Researcher: A tyrosine on a strand stands out at this site on a SPOR domain-containing protein from Acidobacteriota, with two loops of an antibody Fv's partner surface nearby. Our sequence may cover just one domain of the protein.

The target is: MLILQSETKFANGRYPSRIVLRQVKSSLYATHIKIMPPDAEPYFILGCYFSKLEEAKANFRKRCEEIGVSTEPDVIFGQNAN

The starting Fv is: VH: QVQLQESGPGLVKPSETLSLTCTVSGGSISSGIYIWGWIRQPPGKGLEWIGSIIPRVMTGYNPSLKSRVTISVDTSKNQFSLKMNSMTAADTAVYYCARLDPGVGYGDSYDPDIYFAYWGQGTLVTVSS VL: QSALTQPPSVSGAPGQRVAISCTGSSAYIGPGNKVHWYQQLPRTAPKLLIYGNSNRPSGVPDRFSGSQSGTSASLVITGLQPEDEADYFCQSLLTSTPSSVFGTGTKVTVL

Predicted complex (target, then binder):
């Protein structure tokens, strides 16, 4: 389950990427770098794992700051929420 | 089997720029999932990570070296390179290139590990006038 | 001033148990940061010994084991052999970038 994500970082010669915070399973949260190649499925690397959501959120903010991106504002369209 | 081999000058003068190249054989560096790193070791001393690159994704550098280090990739030659400016006697070391084998995970497994599974044999770089 | 500190040396007789600590702050060793260990024989490149705190790659004898607790990790060698005389380094991932740091290194001497 996606909880937070950063804005997408674009750079010349690089795939678009973003920081994500997900719930992986009950009481397990992870931050990752999501890599989005234009012609392939996205994949995730460099995961950090936490049992507490607030620790994962702190790590997410730290990782966003390290690469110079902001948290993406939530835009919820109730018609496609599932 | 993936093999890595360092090449470049063994002697560099103070204040000059070091250029080293790592040639990869038995595998391709164009994948976006492997991490390619440079590590050095002064004679009789410990290992110091210099920096790593995930091609087309990102680079990371040791904060103490970041201002004078650049790592780049040439996918057509299956090579990645290190440039280090403003060399001093303190930079005399054996320089290794290495591949990290990260796990790639989505949501359902243990944390991928980042460790240096494949190393070159190393090349001594001496900084002397 | 390395971020991961190891004892400079440890020693033991053949057959004995030795342990090598690797300590750092929670930025380097903790819930999201796993520790890896390398063996370096004289004048050779380092070789991966333990990854992900406690996993042995194929070909590493089971007398080598690793663990992590708090901000500390440990490599244990049981049944110490003469060929285990080498330098041992811990390593951890620092941040969201492919950043890494090595411990200060430990020389193991077999008496």
């Amino acid at each position: 389950m996606l909880i937070l994500q950063s804005e997408t970082k674009f750079a010349n010669g690089r795939y678009p990427s973003r920081i994500v915070l997900r719930q992986v399973k009950s009481s397990l949260y992870a931050t990752h770098i999501k890599i989005m190649p234009p012609d392939a499925e996205p994949y995730f690397i460099l995961g950090c794992y936490f049992s507490k959501l607030e620790e994962a959120k702190a790590n997410f903010r730290k990782r966003c700051e390290e690469i110079g991106v902001s948290t993406e504002p939530d835009v919820i369209f109730g018609q496609n929420a599932n | 089997q993936v093999q890595l081999q360092e090449s470049g000058p063994g002697l560099v003068k103070p204040s000059e720029t070091l250029s080293l190249t790592c040639t990869v054989s038995g595998g391709s560096i164009s994948s976006g999932i492997y991490i390619w790193g440079w590590i050095r070791q002064p004679p009789g001393k410990g290992l110091e990570w210099i920096g790593s690159i995930i091609p087309r994704v990102m680079t990371g550098y040791n904060p103490s070296l970041k201002s004078r280090v650049t790592i780049s990739v040439d996918t057509s030659k299956n090579q990645f390179s290190l440039k280090m400016n403003s060399m001093t006697a303190a930079d005399t070391a054996v320089y290794y290139c290495a591949r990290l084998d990260p796990g790639v995970g989505y949501g359902d497994s243990y944390d991928p590990d980042i460790y240096f599974a494949y190393w070159g044999q190393g090349t001594l770089v001496t900084v002397s006038s | 001033q390395s971020a991961l500190t190891q004892p400079p040396s440890v020693s033991g007789a053949p057959g004995q148990r030795v342990a090598i600590s690797c300590t750092g702050s929670s930025a380097y060793i903790g819930p999201g940061n796993k520790v890896h260990w390398y063996q370096q024989l004289p004048r050779t490149a380092p070789k991966l010994l333990i990854y992900g705190n406690s996993n042995r790659p194929s070909g590493v004898p089971d007398r080598f084991s690793g663990s992590q607790s708090g901000t500390s990790a440990s490599l244990v060698i049981t049944g110490l052999q003469p060929e285990d005389e080498a330098d041992y380094f811990c390593q951890s991932l620092l941040t969201s970038t492919p950043s890494s740091v090595f411990g200060t290194g430990t020389k193991v001497t077999v008496l």

Modeller: The structures and outcomes are all model predictions, so experiments might show something different. Numbering runs sequentially along each chain, without an antibody scheme.

That tyrosine is target Y43, held by VH G32 and I33 in CDR-H1. In CDR-H2, VH R56 hydrogen-bonds to the backbone of target G13 and Y15, and VH V57 rests against target I35. In CDR-L3, VL S96 hydrogen-bonds to target E66, on a helix.

Researcher: What is the predicted net effect of VH V104N, in CDR-H3?

Modeller: No net effect, so the start remains the running best. The pose shifts, but neither valine nor asparagine makes a lasting target contact.

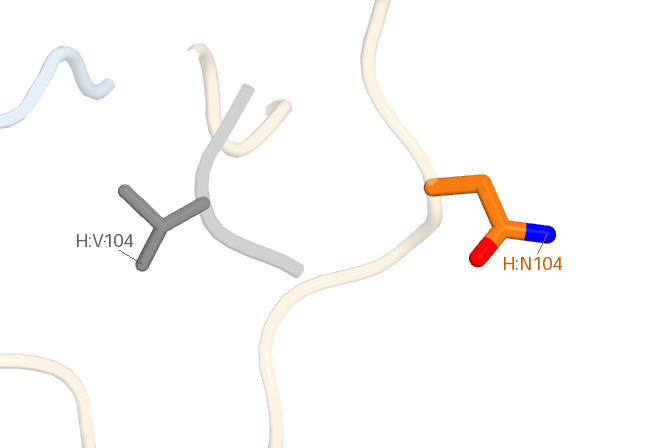
VH V104N with the old binder laid onto the new pose, the old side chain gray and the new orange; target residues, blue in close-ups, are too distant to appear. Each close-up shows one of several predicted models, with close polar atoms joined by dashes; some don't hold up in repeat predictions, and the text doesn't count them.

Researcher: Is VH D111L, also in CDR-H3, a predicted gain, loss or neutral?

Modeller: Neutral, and it is not kept. Aspartate only grazes target Y49, while leucine bonds to it through the backbone. The pose shifts, bringing VH Y106 against target Y43 but costing VH R56 its bond to target G13, so the changes may cancel.

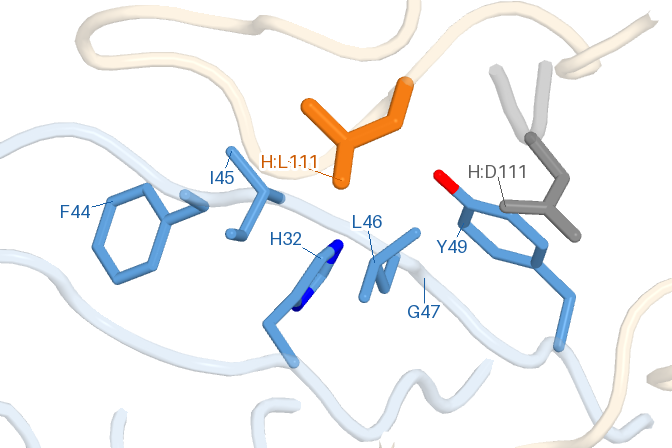
VH D111L near target H32, G47 and Y49, with the old binder laid onto the new pose.

Researcher: True or false: VH G32Q+I35E, in CDR-H1, would outperform the running best in the model.

Modeller: False, it would underperform. Glycine's backbone bonds to target Y43 and isoleucine brushes target L46, but the mutant cannot be placed reliably. A charge beside leucine may be costly, though this round cannot separate the mutations.

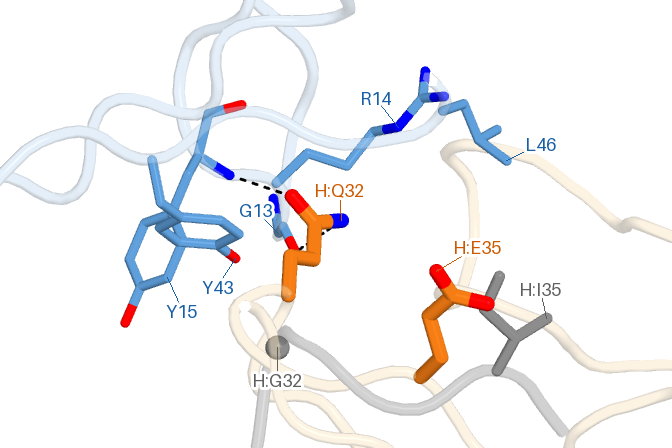
VH G32Q+I35E near target Y15, Y43 and L46.

Researcher: Is VH I33K expected to bind better or worse?

Modeller: Better, and it becomes the running best. Lysine lies against target Y43 as isoleucine does, which its long hydrocarbon stem allows. The new bonds are elsewhere, from VH D111 to target H32, Y49 and the G47 backbone, so the benefit may be indirect.

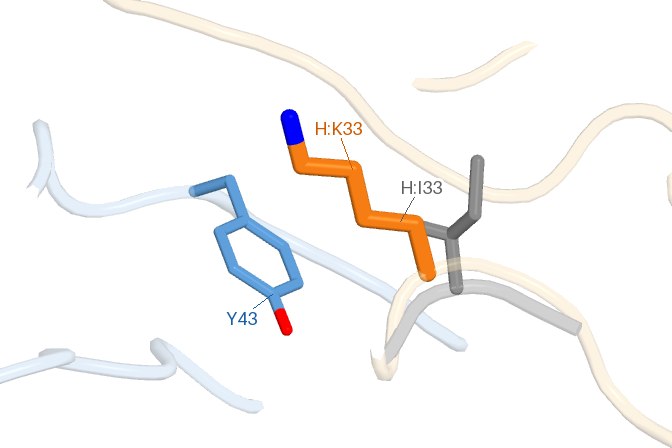
VH I33K beside target Y43.

Researcher: What does VH V57W do to predicted binding?

Modeller: It gives a net loss. Valine touches target I35, whereas tryptophan spreads over target S17, I33, I35, I45 and L46 and bonds to R14 and S17. However, VH M58 leaves target I33, and VH D111 loses target H32 and G47. The bulky ring probably unsettles the surrounding fit.

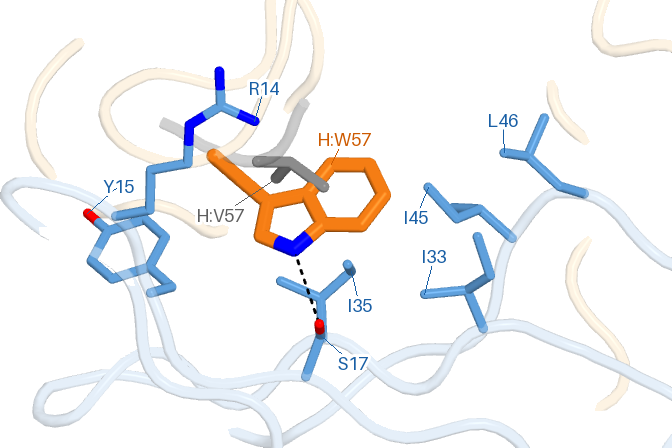
VH V57W among target R14, S17, I33, I35, I45 and L46.

Researcher: How would you label the prediction for VH R56D + VL S96H?

Modeller: A loss. Aspartate gives up arginine's packing and backbone bond with target Y15, although VH S30 and S31 pick up bonds there. Histidine leans on target E66 without serine's hydrogen bond or its contact with target R63. VH D111 also loses bonds, and either mutation could be responsible.

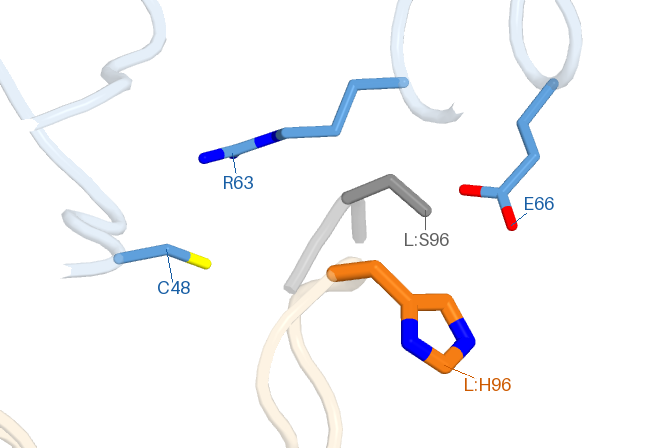
VL S96H near target C48, R63 and E66.

Researcher: True or false: VH V57Q is predicted to beat the running best.

Modeller: False, it falls short, with no dependable pose. Since tryptophan also loses, a compact nonpolar side chain seems to suit the spot beside target I35.

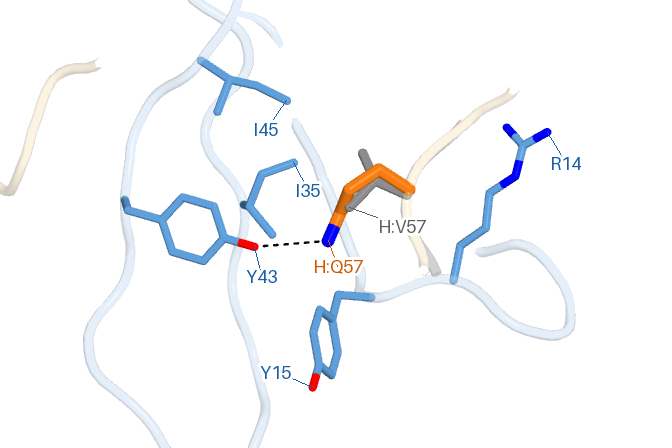
VH V57Q near target Y15, I35 and I45.

Researcher: Would VH R56G bind better or worse in the model?

Modeller: Worse. The backbone bond to target Y15 survives, but the packing on its ring goes, as does VH D111's bond to target G47. That suggests arginine's side chain matters in its own right.

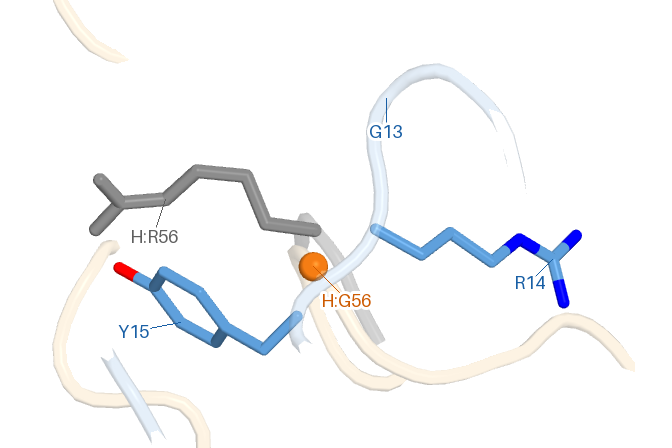
VH R56G beside target G13, R14 and Y15.

Researcher: What is the computed net effect of VH V57P+D111G?

Modeller: A large loss, and the pose becomes uncertain. The pair removes the valine beside target I35 and the carboxylate that bonds to target H32, G47 and Y49. Proline restricts a loop and glycine loosens one, but neither can be singled out.

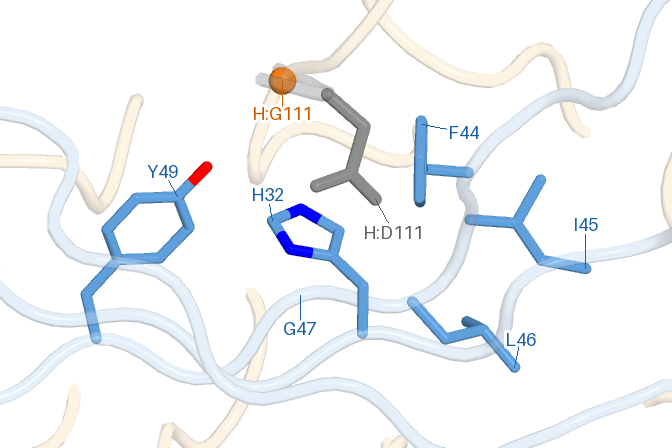
VH D111G near target H32, G47 and Y49.

Researcher: Gain, loss or neutral for VH G105P, in CDR-H3?

Modeller: Predicted neutral, and it is not kept. Proline, which has no backbone NH, loses glycine's backbone bond with target F44, and VH D111 loses bonds too. New packing of VH P112 on target Y49 may compensate.

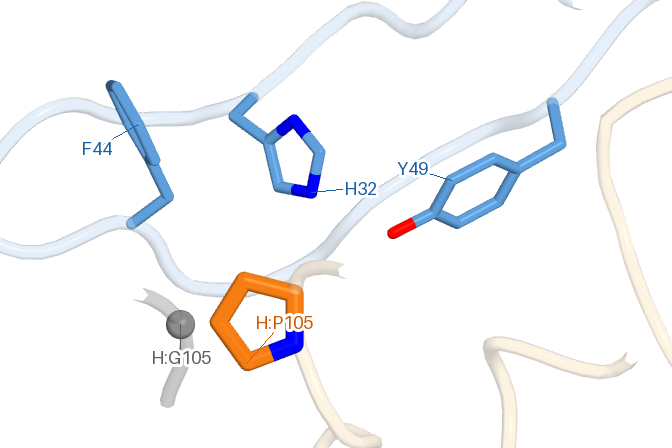
VH G105P near target H32, F44 and Y49.

Researcher: True or false: VH G32R would come out ahead in the prediction.

Modeller: False, the two would tie, so glycine stays. Arginine trades the backbone bond to target Y43 for packing against it, while VH D111 loses a bond to target Y49. There seems to be room here, but no reward for filling it.

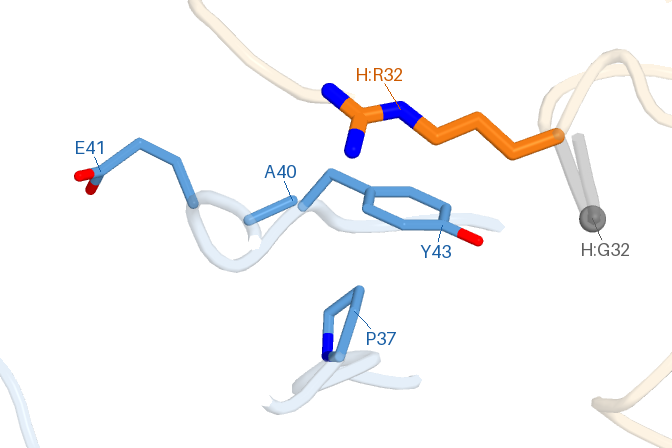
VH G32R near target P37, E41 and Y43.

Researcher: Is VL L93F, in CDR-L3, modelled as better or worse?

Modeller: Neither; about the same, so leucine stays. Phenylalanine settles against target L46, which leucine hardly reaches. That hydrophobic gain may be offset by VH D111 losing bonds to target H32 and Y49.

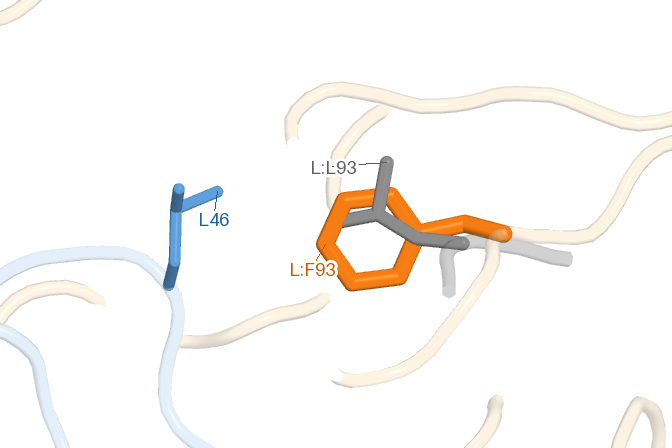
VL L93F beside target L46.

Researcher: What net effect is expected from VH I35D?

Modeller: A large loss, with no trustworthy pose. Isoleucine's light touch on target L46 hardly explains that. A charge here may be poorly solvated or disturb the antibody's own packing, which also fits the earlier loss involving VH I35E.

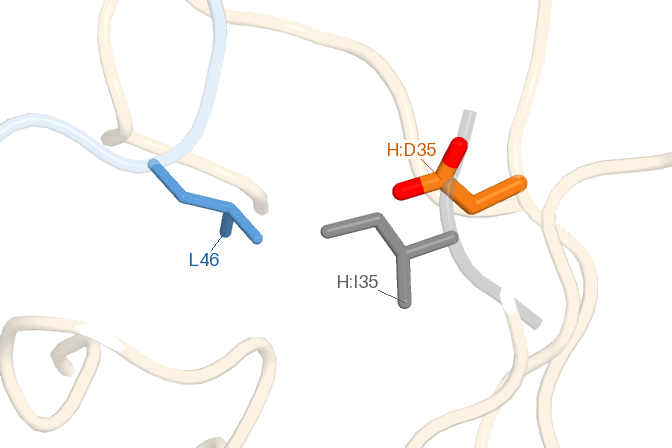
VH I35D near target L46.

Researcher: Which label does the model give VH R56D alone?

Modeller: Loss, and the binder has no settled placement. Like glycine, aspartate probably cannot replace arginine's long side chain against target Y15. This could account for the earlier paired loss, leaving the effect of VL S96H unknown.

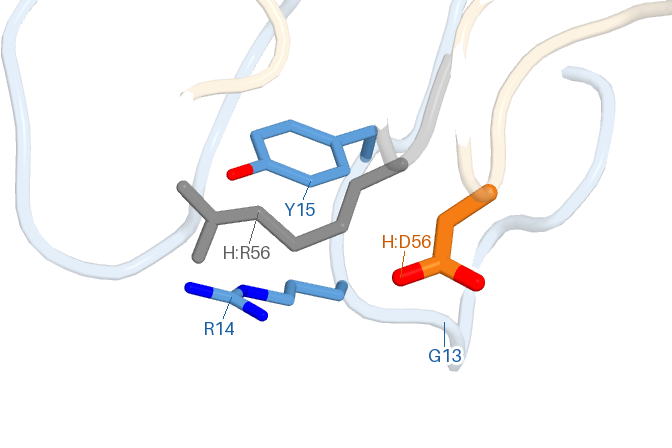
VH R56D near target G13, R14 and Y15.

Researcher: True or false: VL S96T+P98L is predicted to outperform the running best.

Modeller: True, and both mutations are carried forward. Threonine keeps serine's bond to target E66, and its packing moves from target R63 to E66. Leucine rests on target L46, which proline only skims. VL T95 also meets target L46, VL P31 meets target F50, and VH P102 meets target I45. This packing plausibly outweighs losing the VH M58 contact with target I33 and the VH D111 bond to target G47, though the credit cannot be divided between the mutations.

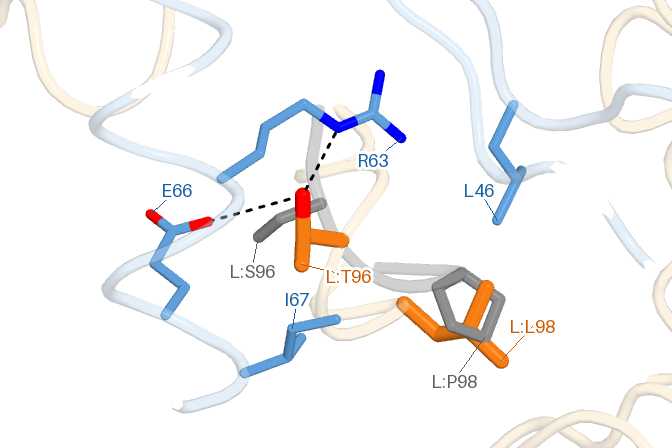
VL S96T+P98L near target L46, R63, E66 and I67.

Researcher: Would VH Y106F, in CDR-H3, be expected to bind better or worse?

Modeller: About the same, and tyrosine stays. It has only a glancing contact with target F44 and phenylalanine has nothing steady, so the hydroxyl seems to add little here.

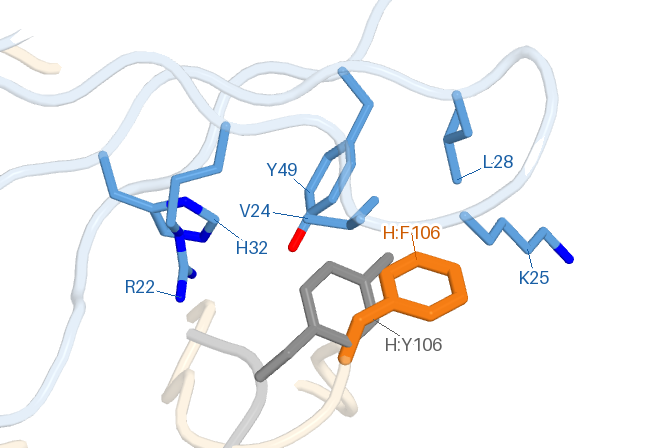
VH Y106F with target R22, V24, K25, L28, H32 and Y49.

Researcher: What is the predicted net effect of VL L94N, in CDR-L3?

Modeller: A large gain, making it the running best. Leucine has no lasting target contact, whereas asparagine's amide hydrogen-bonds to target E66. VL P31 gains a backbone bond to target K62, VL K34 bonds to the target G47 backbone, and VH Y106 meets target E41, although VL L98 leaves target L46. A polar partner for the glutamate probably helps seat VL along the helix.

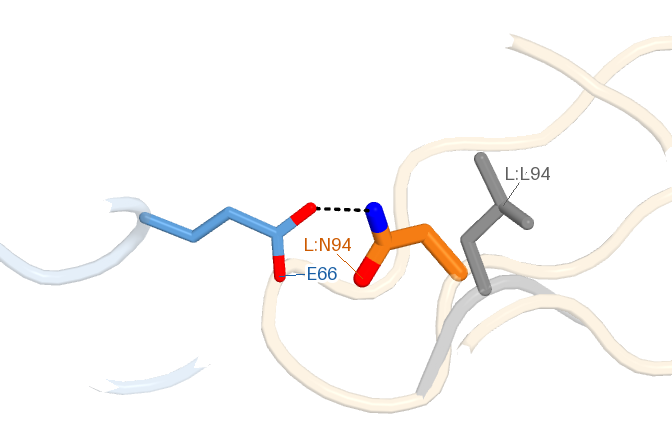
VL L94N beside target E66.

Researcher: Which design is best overall?

Modeller: The one carrying VH I33K and VL L94N+S96T+P98L. It is predicted to bind far better than the start, with a confidently modelled interface.

Its sequence is: VH: QVQLQESGPGLVKPSETLSLTCTVSGGSISSGKYIWGWIRQPPGKGLEWIGSIIPRVMTGYNPSLKSRVTISVDTSKNQFSLKMNSMTAADTAVYYCARLDPGVGYGDSYDPDIYFAYWGQGTLVTVSS VL: QSALTQPPSVSGAPGQRVAISCTGSSAYIGPGNKVHWYQQLPRTAPKLLIYGNSNRPSGVPDRFSGSQSGTSASLVITGLQPEDEADYFCQSLNTTTLSSVFGTGTKVTVL

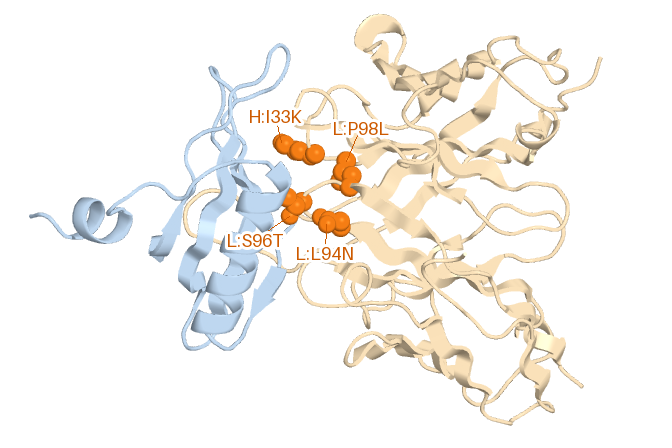
The final complex, with the target pale blue, the binder pale orange and side chains that differ from the start as orange spheres.

Researcher: What does this target want from a binder?

Modeller: The predictions favor small polar side chains facing the helix, with asparagine at VL 94 bonding to target E66 and threonine at VL 96 engaging both E66 and R63. They favor lysine at VH 33 against target Y43, arginine at VH 56 along target Y15, and a compact valine at VH 57 on target I35.

CDR-H3 covers the strands in the final model. VH P102 lies on target I45 and L46, VH Y110 lies on target V24, K25, L28 and Y49, and the backbones of VH G105 and D111 bond to target F44 and Y49.

The predictions argue against an acid at VH 35, aspartate or glycine at VH 56, and tryptophan or glutamine at VH 57. They also suggest judging the whole interface, since extra contacts at one position often come with losses at another.